An antibody against the LicT PRD domain, mutation by mutation

The surface covered by this antibody was a patch of helices and adjoining loops on the PRD domain of LicT, a transcription antiterminator from Bacillus subtilis. It offered a mixture of charged side chains, aromatic rings and exposed backbone. The structures and binding effects that follow, however plausible, were only predicted and never measured.

The target sequence was: NIINITKVMQEILSIVKYHFKIEFNEESLHYYRFVTHLKFFAQRLFNGTHMESQDDFLLDTVKEKYHRAYECTKKIQTYIEREYEHKLTSDELLYLTIHIERVVKQA

The starting antibody variable fragment, numbered sequentially along each chain, was: VH: QITLKESGPTLVKPTQTLTLTCTVSGFDRDRLSANWIRQPPGKALEWLGVIQIKGVKHYNAAFMSRLTITKDNSKNQVVLTMNNMDPVDTATYYCARFNDDTSSLAFAYWGQGTLVTVSS VL: DIQMTQSPSSLSASVGDRVTITCKASQDISIYLAWYQQKPGKAPKLLIYDASTRATGVPDRFSGSGYGTDFTFTISSLQPEDIATYFCQQDLSFPRTFGQGTKLEIK

This is the structural model for those sequences.
């Protein structure tokens, strides 16, 4: 399953790279944190599980504040849901959006 | 038009291995996926597992030890193999998949179903 | 695994009646619930997905609602061709799980 985890991480990084037309600063702390988050996301994806969630309220705020990062997250959502038949929860969308925003601001 | 068709019907003796083939037509070969679902007579549907577009597999834990799902994209075929069949496995077996054109993962497409009878 | 519990298990109604079937999930599944119709000897047919969205070609008399754990399927005016068994199904998590079904008969 390590090969599959690496593949989905690369697919997501590719979506971000092309959405923002950037090269990642792979030595930045935000990049390390994003890749670490993607690793745990991929593990949940292949286990068929979701991160626990308590509250959708923050996602609405983040959608407005980080609009471009959220649009990228929607592309990731569509890709993952179709290719891996796995729904993303509100918390998963939230954390992807926050991580994307941070990594692209530092790029 | 997307269609799915299961092979069979099949008569299997207890302890033998079941092999069913789902042939999928009317869609992009590079996007082949299918779920297997069975329905014992008069009972609820039971999801068995899936092989996804990227080849990733998920199995229902209740069947995991004896269940294998594989596919061949060039033939548009998804194959279910279930070892050590028992009379309680008698059911209609379906292959099914979501509609790639919607946001839903609900099963928009089903095969007609194939009866698998397990008896001495 | 997420358990799906339907009620009632069977139901008898007259043509023109409003019919309501409920489905309860053992944990929060957001909107990720589908309703299927199954006639004897046939494969299930998808009627409703994402709790309330009608599948293409499904008549307006079929509707769904709900969020979280409690879901309702309604036929606003029962027709003779609606004799079938109806199932709910969650598609948030693996394994996919179905309700036990509701057998609908016409008086």
């Amino acid at each position: 399953n390590i090969i599959n985890i690496t593949k989905v991480m690369q697919e997501i990084l590719s979506i971000v790279k092309y959405h923002f037309k950037i090269e990642f600063n792979e030595e930045s702390l935000h990049y390390y944190r994003f890749v670490t988050h993607l690793k745990f996301f991929a593990q949940r994806l292949f286990n068929g599980t979701h991160m626990e969630s308590q509250d959708d309220f923050l996602l609405d705020t983040v959608k407005e504040k980080y609009h471009r990062a959220y649009e990228c997250t929607k592309k990731i959502q569509t890709y993952i849901e179709r290719e891996y038949e796995h729904k993303l929860t509100s918390d998963e969308l939230l954390y992807l959006t926050i991580h994307i925003e941070r990594v692209v601001k530092q790029a | 038009q997307i269609t799915l068709k299961e092979s069979g019907p099949t008569l299997v003796k207890p302890t033998q291995t079941l092999t069913l083939t789902c042939t999928v037509s009317g869609f992009d070969r590079d996007r082949l996926s299918a779920n297997w679902i069975r329905q014992p007579p008069g009972k609820a549907l039971e999801w068995l597992g899936v092989i996804q577009i990227k080849g990733v597999k998920h199995y229902n834990a209740a069947f995991m030890s004896r269940l294998t799902i594989t596919k061949d994209n060039s033939k548009n075929q998804v194959v279910l193999t279930m070892n050590n069949m028992d009379p309680v496995d008698t059911a209609t077996y379906y292959c099914a998949r979501f509609n790639d054109d919607t946001s839903s993962l609900a099963f928009a497409y089903w095969g007609q179903g194939t009866l698998v009878t397990v008896s001495s | 695994d997420i358990q799906m519990t339907q009620s009632p298990s069977s139901l008898s109604a007259s043509v023109g009646d409003r019919v309501t079937i409920t489905c309860k999930a053992s944990q929060d599944i957001s909107i990720y619930l589908a309703w299927y119709q199954q006639k004897p000897g046939k494969a299930p047919k998808l009627l409703i997905y994402d709790a309330s969205t009608r599948a293409t070609g499904v008549p307006d008399r079929f509707s769904g609602s709900g969020y979280g754990t409690d879901f309702t399927f309604t036929i606003s005016s029962l027709q003779p061709e609606d004799i079938a068994t109806y199932f709910c199904q969650q598609d948030l998590s693996f394994p996919r799980t179905f309700g036990q079904g509701t057998k609908l008969e016409i008086k």

The heavy-chain loops gathered around LicT's Arg82 to Lys87, where a helix ran into a loop, and reached across to its Glu11 and Phe46. Light-chain residues shared LicT's Glu85 and Lys87 and extended to its Gly48, His50 and Asp56. Each round mutated the parent sequence, meaning the best design so far, and was judged against it.

The first round combined heavy-chain R31F and D101N with light-chain D91W and R96K. Heavy-chain Arg31 had formed a salt bridge with LicT's Glu83, and light-chain Arg96 a hydrogen bond to the backbone of LicT's Glu85, while both aspartates made only glancing contact. The set was predicted to be harmful. The new phenylalanine rested against LicT's Arg82, and the other replacements made little or no contact. Losing both arginine interactions was a likely cause.

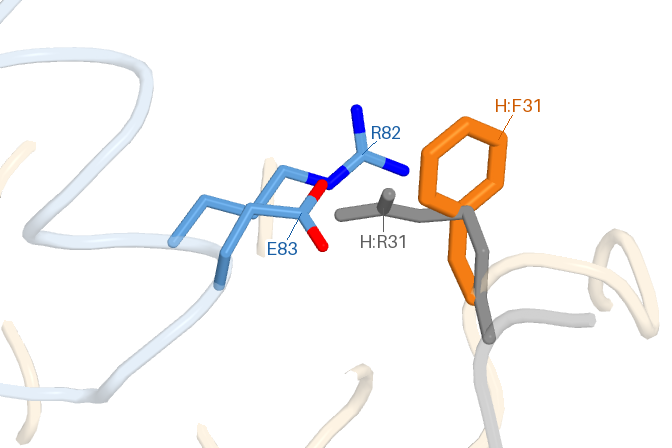
Heavy-chain R31F is shown near LicT's Arg82 and Glu83, with the old side chain gray, the new one orange and target residues blue. Dashes in these pictures mark polar contacts in a single prediction; a bond that most other predictions lack is treated as absent in the text.

Round two introduced heavy-chain S33E, N35H, K54Y and S104D. The lysine had paired with LicT's Glu11, hydrogen-bonded to its Tyr79 and lain against its Glu83 and Tyr84. Heavy-chain Ser33 had hydrogen-bonded to LicT's Glu85, and the other two hardly reached the target. This combination was predicted to be severely deleterious, and no reliable binding arrangement emerged. Removing a positive charge while placing a glutamate beside a target glutamate may have spoiled the electrostatic match.

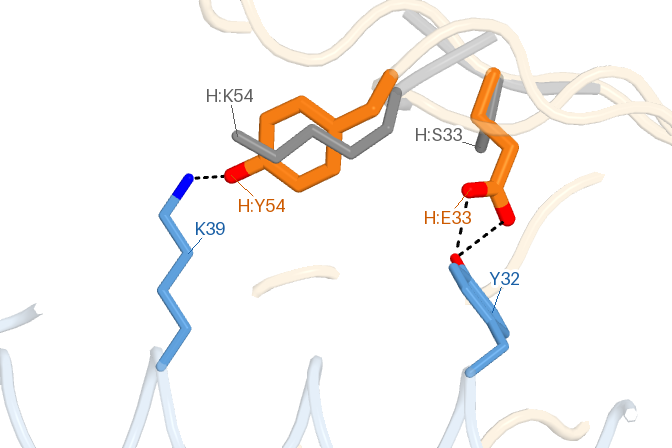
Heavy-chain K54Y and S33E appear with LicT's Tyr32 and Lys39, the old binder overlaid on the new pose.

Next came heavy-chain S33N, K54N, D100E and S103E. The first two altered the same serine and lysine, and the others replaced residues whose backbones had bonded to LicT's Arg82 and Lys87. Together they were predicted to be harmful. Heavy-chain Asn33 only grazed LicT's Glu85, and heavy-chain Asn54 bonded to the backbone of LicT's Glu83 but had no link to its Glu11. A neutral amide was probably a poor substitute for the long, charged lysine.

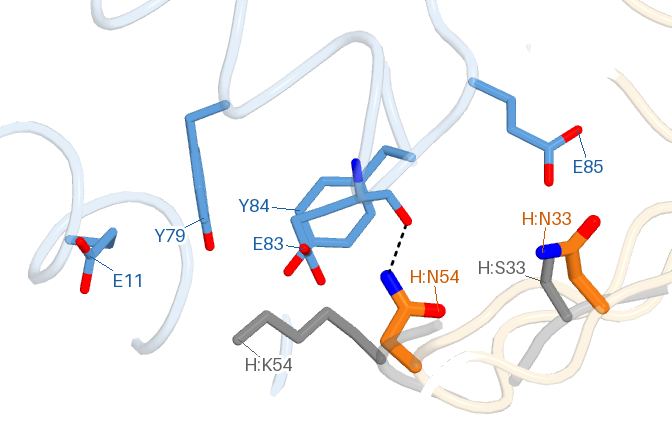
Heavy-chain K54N and S33N are shown with LicT's Glu11, Tyr79, Glu83, Tyr84 and Glu85.

Round four made a single mutation, heavy-chain H58Q, at a histidine that had leaned on LicT's Phe46. It was predicted to be beneficial and entered the parent sequence. The glutamine hydrogen-bonded to the backbone of LicT's Leu45 and Phe46, and heavy-chain Asn35 gained a bond to LicT's Glu85. Backbone groups at the end of a helix often lack partners, and a flexible amide apparently served them better than the ring had.

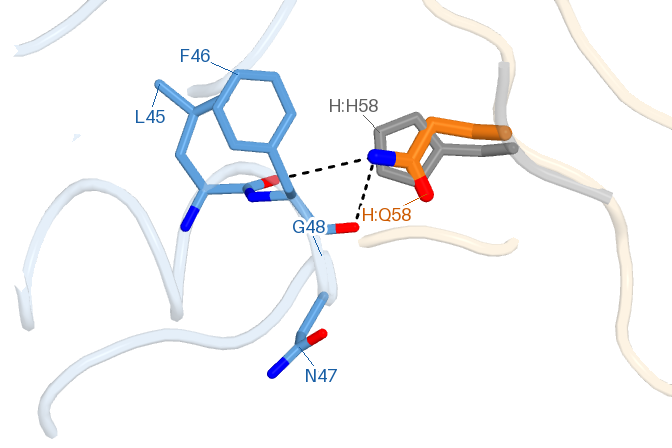
Heavy-chain H58Q sits beside LicT's Leu45, Phe46, Asn47 and Gly48.

The fifth round joined heavy-chain I53Y and Q58H to light-chain D91Y and L92T. The glutamine had held the backbone bonds just described, the leucine had contacted LicT's His50, and the isoleucine and aspartate had only skimmed the surface. The prediction was that this set would be deleterious. The new tyrosines met LicT's Glu83 and Lys87, and the threonine still touched its His50, but the histidine gave up the backbone bonds. Given round four, that reversal probably contributed.

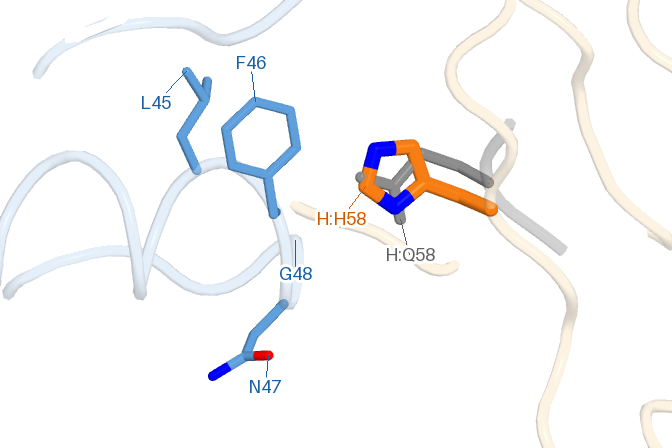
Heavy-chain Q58H is drawn with LicT's Leu45 through Gly48.

In round six, heavy-chain R31Y, K54N and Q58W accompanied light-chain D50K. The three heavy-chain residues had engaged LicT's Glu83, Glu11 and the backbone around Phe46, respectively, while the aspartate had brushed its Lys87. These mutations were predicted to be very harmful, leaving no dependable model of the complex. Giving up two salt bridges and the glutamine's hydrogen bonds at once was plausibly too much.

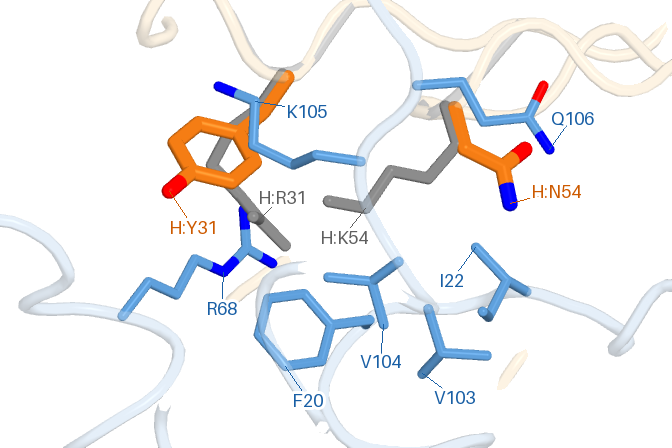
Heavy-chain K54N and R31Y appear with LicT's Phe20, Ile22, Arg68 and Val103 through Gln106, the old binder superimposed on the new pose.

Round seven tried heavy-chain Q52H with light-chain Y32Q, S93L and F94H. The glutamine had lain against LicT's Tyr84 and Glu85, bonding to the former's backbone. The tyrosine had touched LicT's Lys87, the phenylalanine its Gly48 and Glu85, and the serine very little. A strongly deleterious effect was predicted. The antibody could not be placed with confidence, so lost aromatic packing remained only a possible explanation.

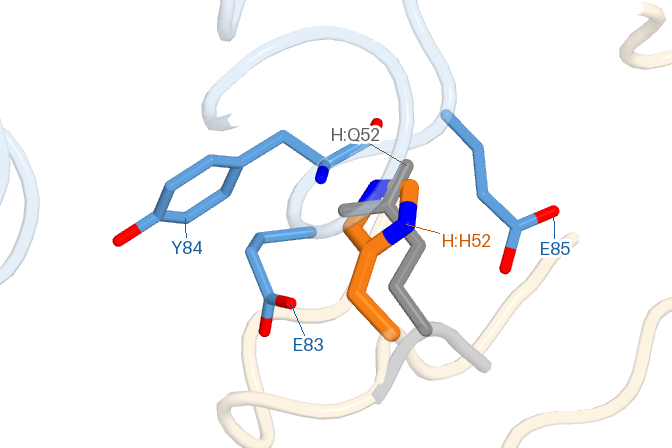
Heavy-chain Q52H is shown with LicT's Glu83, Tyr84 and Glu85.

Heavy-chain Q52W, V56Y and F98S followed, with light-chain D28R. Besides that same glutamine, they replaced a valine against LicT's Phe46 and Tyr84, a phenylalanine against its Arg82 and Glu85, and an aspartate just within reach of its Ser53. This group was also predicted to be highly harmful, with no trustworthy pose. Two larger rings may have crowded one part of the interface while the serine left a gap in another.

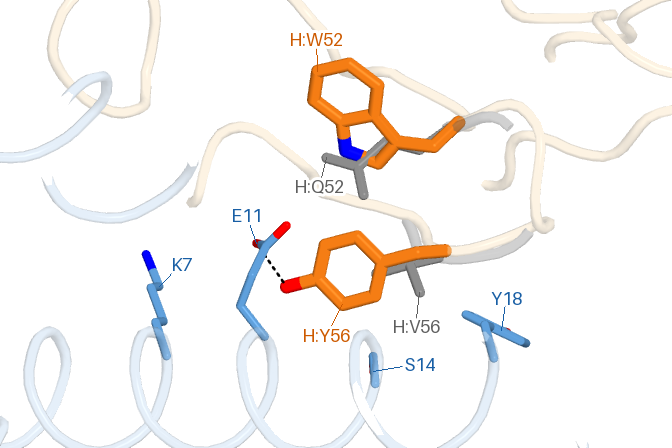
Heavy-chain V56Y and Q52W appear with LicT's Lys7, Glu11, Ser14 and Tyr18, the old binder overlaid on the new pose.

Round nine reversed one charge through heavy-chain R31E, at the arginine paired with LicT's Glu83. The mutation was predicted to be deleterious. The glutamate found its own salt bridge, to LicT's Arg82, but that target residue now also lay near the positive heavy-chain Arg97. Salt bridges were apparently not interchangeable here, perhaps because the new one came with repulsion nearby.

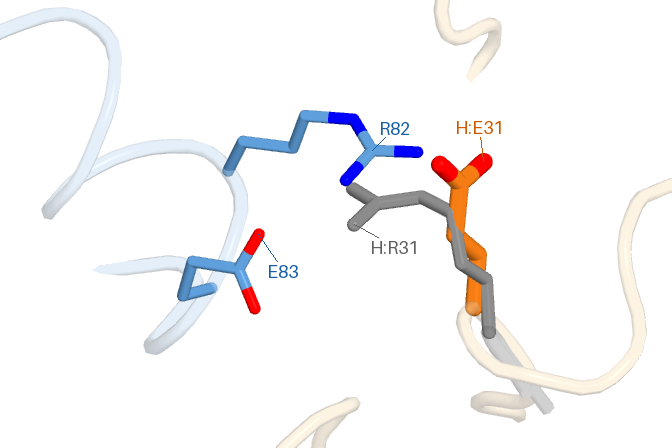
Heavy-chain R31E is drawn beside LicT's Arg82 and Glu83.

The tenth round brought heavy-chain N35R, Q52F, D100Y and L105Y. The asparagine had bonded to LicT's Glu85 and the glutamine to its Tyr84 backbone, while the aspartate had grazed its Arg82 and the leucine had covered its Glu85 through Lys87. The result was predicted to be severely harmful, and the binding geometry was uncertain. Every replacement was larger, which suggested crowding around this loop.

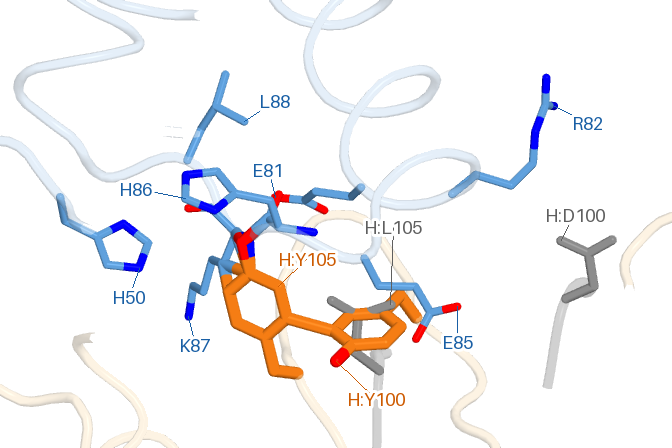
Heavy-chain L105Y and D100Y are shown with LicT's His50, Glu81, Arg82 and Glu85 through Leu88.

Round eleven combined heavy-chain Q52P, K57P and F98Y with light-chain L92Y. The glutamine and phenylalanine had both flanked LicT's Glu85, the leucine had met its His50, and the lysine had lacked a steady partner. Overall the change was predicted to be neutral, and the parent sequence stayed. Heavy-chain Pro52 kept the glutamine's packing without its hydrogen bond, while heavy-chain Tyr98 and Ile53 gained bonds to LicT's backbone at Arg82 and Glu83. Losses elsewhere, including the packing of heavy-chain Val56, may have offset those gains.

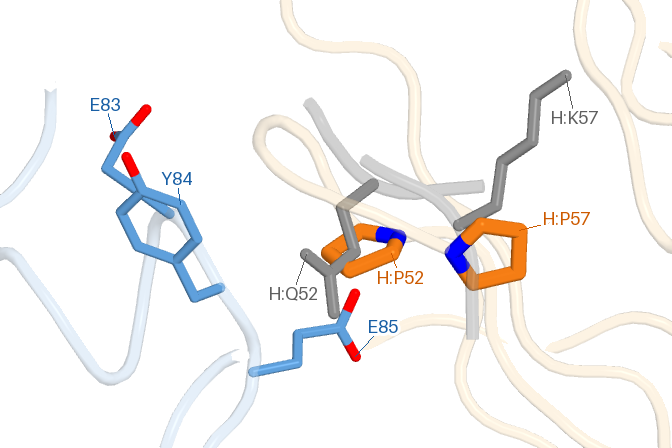
Heavy-chain Q52P and K57P appear with LicT's Glu83, Tyr84 and Glu85.

Then heavy-chain Q52N and F98R were paired with light-chain I31K and S93E. The heavy-chain residues had between them covered LicT's Arg82, Tyr84 and Glu85, whereas the light-chain pair had made little or no contact. This was predicted to be strongly deleterious. No convincing complex formed, although putting an arginine beside LicT's Arg82 was one plausible source of trouble.

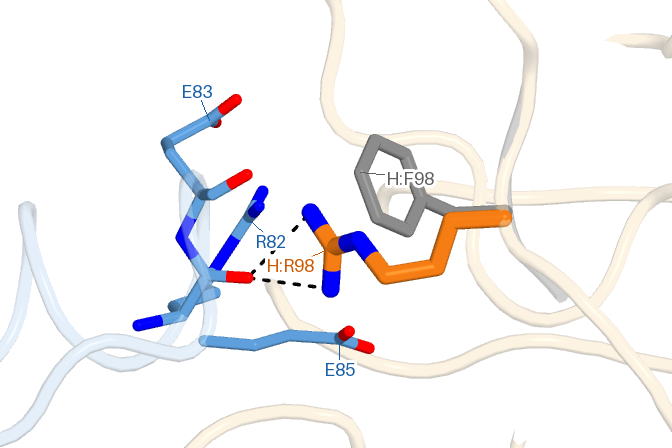
Heavy-chain F98R is shown with LicT's Arg82, Glu83 and Glu85, the old binder superimposed on the new pose.

Round thirteen made heavy-chain N35Y, Q52M and K54N, plus light-chain S93T. The first three residues had supplied polar links to LicT's Glu85, Tyr84 and Glu11, and the serine had skimmed its Gly48 and His50. The mutations were predicted to be very harmful, again without a reliable structure. Disturbing several polar links together could have been responsible, but no single mutation could be blamed.

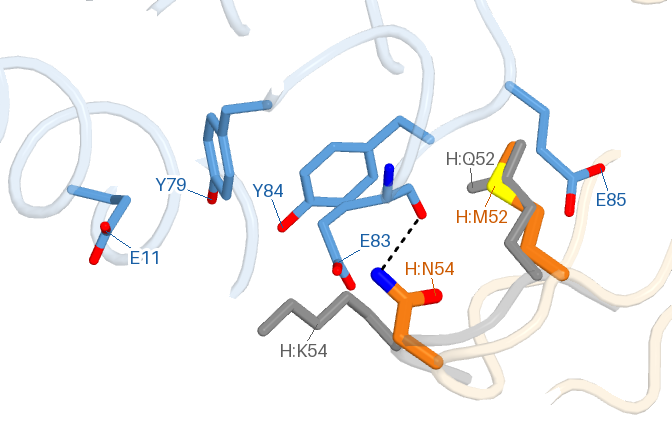
Heavy-chain Q52M and K54N are drawn with LicT's Glu11, Tyr79 and Glu83 through Glu85.

Light-chain F94V stood alone in round fourteen, shrinking a side chain that had rested on LicT's Gly48 and Glu85. It was predicted to be harmless but offered no clear gain, and was not kept. The valine still touched LicT's Gly48 and added a backbone-to-backbone hydrogen bond with it, suggesting that this position could manage without an aromatic ring.

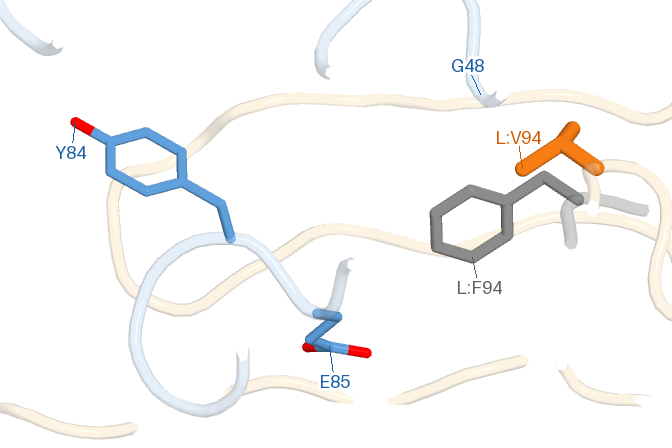
Light-chain F94V appears beside LicT's Gly48, Tyr84 and Glu85.

Round fifteen paired light-chain I29V and D91Y. The isoleucine had made no lasting target contact, and the aspartate had scarcely reached LicT's Lys87. Predicted to be helpful, both mutations joined the parent sequence. The valine stayed off the target, while the tyrosine packed against that lysine, whose long hydrocarbon stem could suit an aromatic ring. This was the likelier source of the gain, though it was never isolated, and the same tyrosine had not rescued round five.

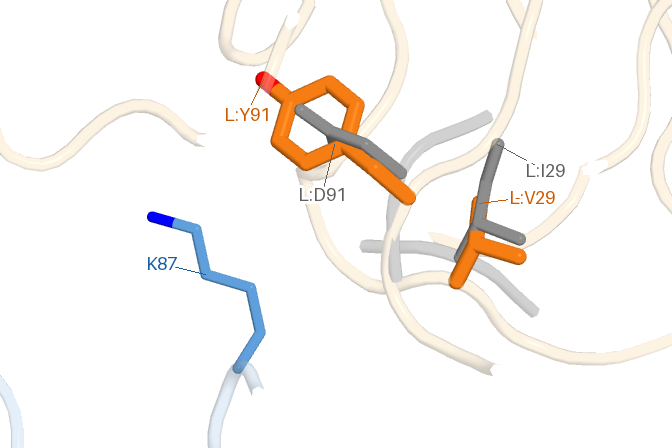
Light-chain D91Y and I29V are shown with LicT's Lys87.

In round sixteen came heavy-chain A34V, Q52A, K57P and D100E. The glutamine had bonded to LicT's Tyr84 backbone, the aspartate's own backbone had bonded to LicT's Arg82, and the other two had lacked steady contacts. The set was predicted to be beneficial, and all four were carried forward. Heavy-chain Ala52 rested on LicT's Tyr84, the new glutamate only brushed its Arg82, and the backbones of heavy-chain Ile53 and Lys54 both bonded to that of LicT's Glu83. A compact side chain and a nearby proline may have let the loop settle against the target, echoing round eleven.

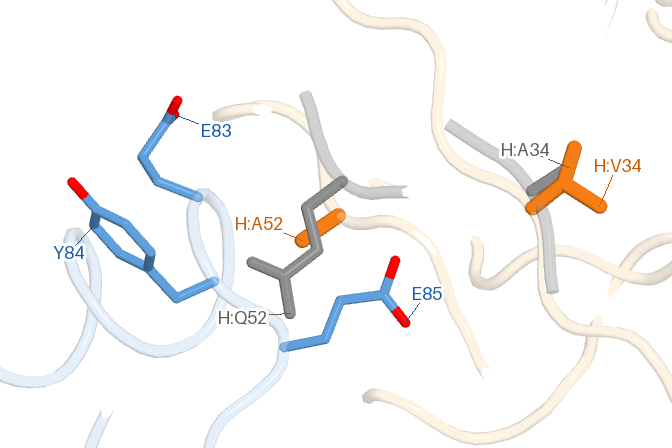
Heavy-chain Q52A and A34V are drawn with LicT's Glu83, Tyr84 and Glu85.

Round seventeen made the reversion heavy-chain V34A, at a residue with no stable target contact. Its effect was predicted to be neutral, so the parent sequence kept valine. Alanine made no steady contact either, implying that this position had contributed little to the preceding gain.

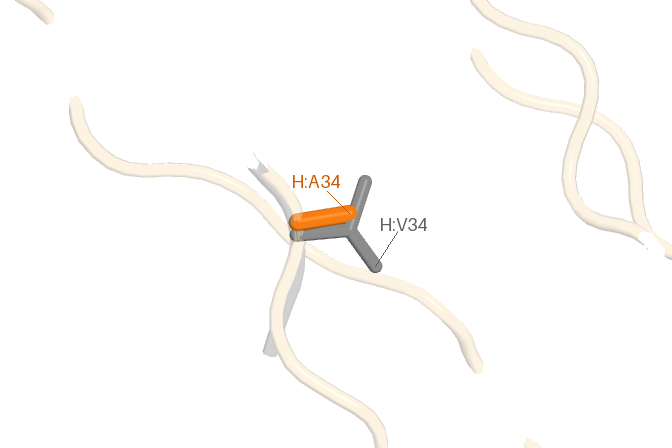
Heavy-chain V34A is shown with no target residue near enough to draw.

Heavy-chain N35H and K54F made up round eighteen. The asparagine had bonded to LicT's Glu85, and the lysine had paired with its Glu11 despite lying near its positive Lys7. The pair was predicted to be severely deleterious. The histidine preserved the hydrogen bond, and the phenylalanine packed against LicT's Lys7, Tyr79, Glu83 and Tyr84, but the salt bridge and both bonds to the target's Glu83 backbone disappeared. Added packing apparently could not replace those polar links, though the histidine may have shared the blame.

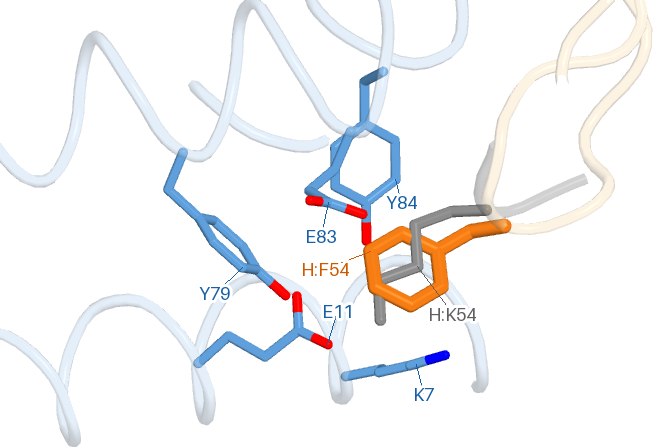
Heavy-chain K54F appears among LicT's Lys7, Glu11, Tyr79, Glu83 and Tyr84.

Round nineteen tested heavy-chain E100D, shortening a glutamate that had only grazed LicT's Arg82. This reversion was predicted to be harmless, with no clear advantage, and the parent sequence stood. The aspartate made both a salt bridge and a backbone hydrogen bond to that arginine, so the contacts did not explain the unchanged outcome.

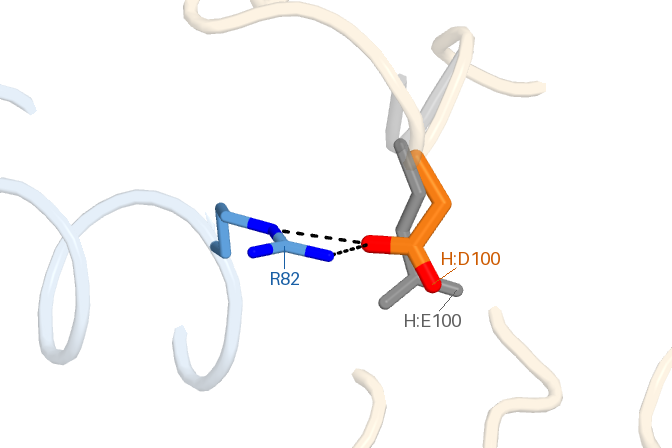
Heavy-chain E100D is drawn beside LicT's Arg82.

The best design overall was therefore the one from round sixteen: VH: QITLKESGPTLVKPTQTLTLTCTVSGFDRDRLSVNWIRQPPGKALEWLGVIAIKGVPQYNAAFMSRLTITKDNSKNQVVLTMNNMDPVDTATYYCARFNEDTSSLAFAYWGQGTLVTVSS VL: DIQMTQSPSSLSASVGDRVTITCKASQDVSIYLAWYQQKPGKAPKLLIYDASTRATGVPDRFSGSGYGTDFTFTISSLQPEDIATYFCQQYLSFPRTFGQGTKLEIK

It carried heavy-chain A34V, Q52A, K57P, H58Q and D100E, with light-chain I29V and D91Y. Together these were predicted to be strongly beneficial relative to the start, and the interface was modelled with confidence.

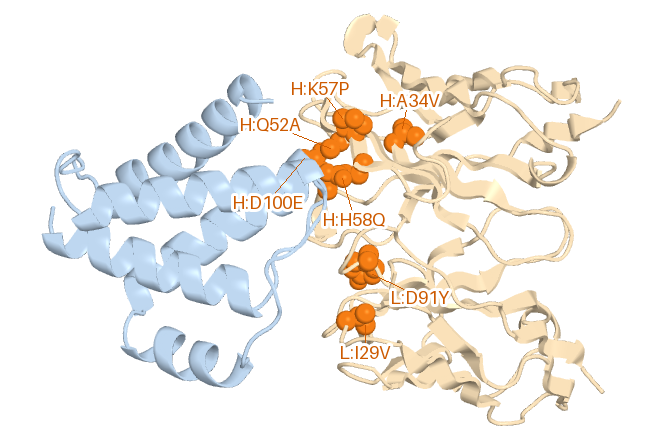
The whole final complex is shown with LicT pale blue, the antibody pale orange and side chains that differ from the start as orange spheres.

Taken together, the predictions favored a binder that gripped LicT's Arg82 to Lys87 through both side chains and backbone. They favored positive charges at heavy-chain positions 31 and 54, facing LicT's Glu83 and Glu11, and small hydrogen-bonding residues at heavy-chain 33 and 35 for its Glu85, whose backbone was held by light-chain Arg96. Glutamine at heavy-chain 58, bonding to the target's backbone, was the one gain traced to a single mutation.

With less certainty, because the mutations came in groups, they favored a compact residue at heavy-chain 52 alongside proline at 57, an aromatic ring at heavy-chain 98, and light-chain Tyr32 and Tyr91 with heavy-chain Leu105 around LicT's Lys87. Heavy-chain 34 and 100 tolerated conservative exchanges, and light-chain 94 accepted valine. The predictions argued against reversing the charge at heavy-chain 31, giving up the lysine at heavy-chain 54, or adding bulk around LicT's Tyr84 and Glu85, even where a larger side chain offered more contact.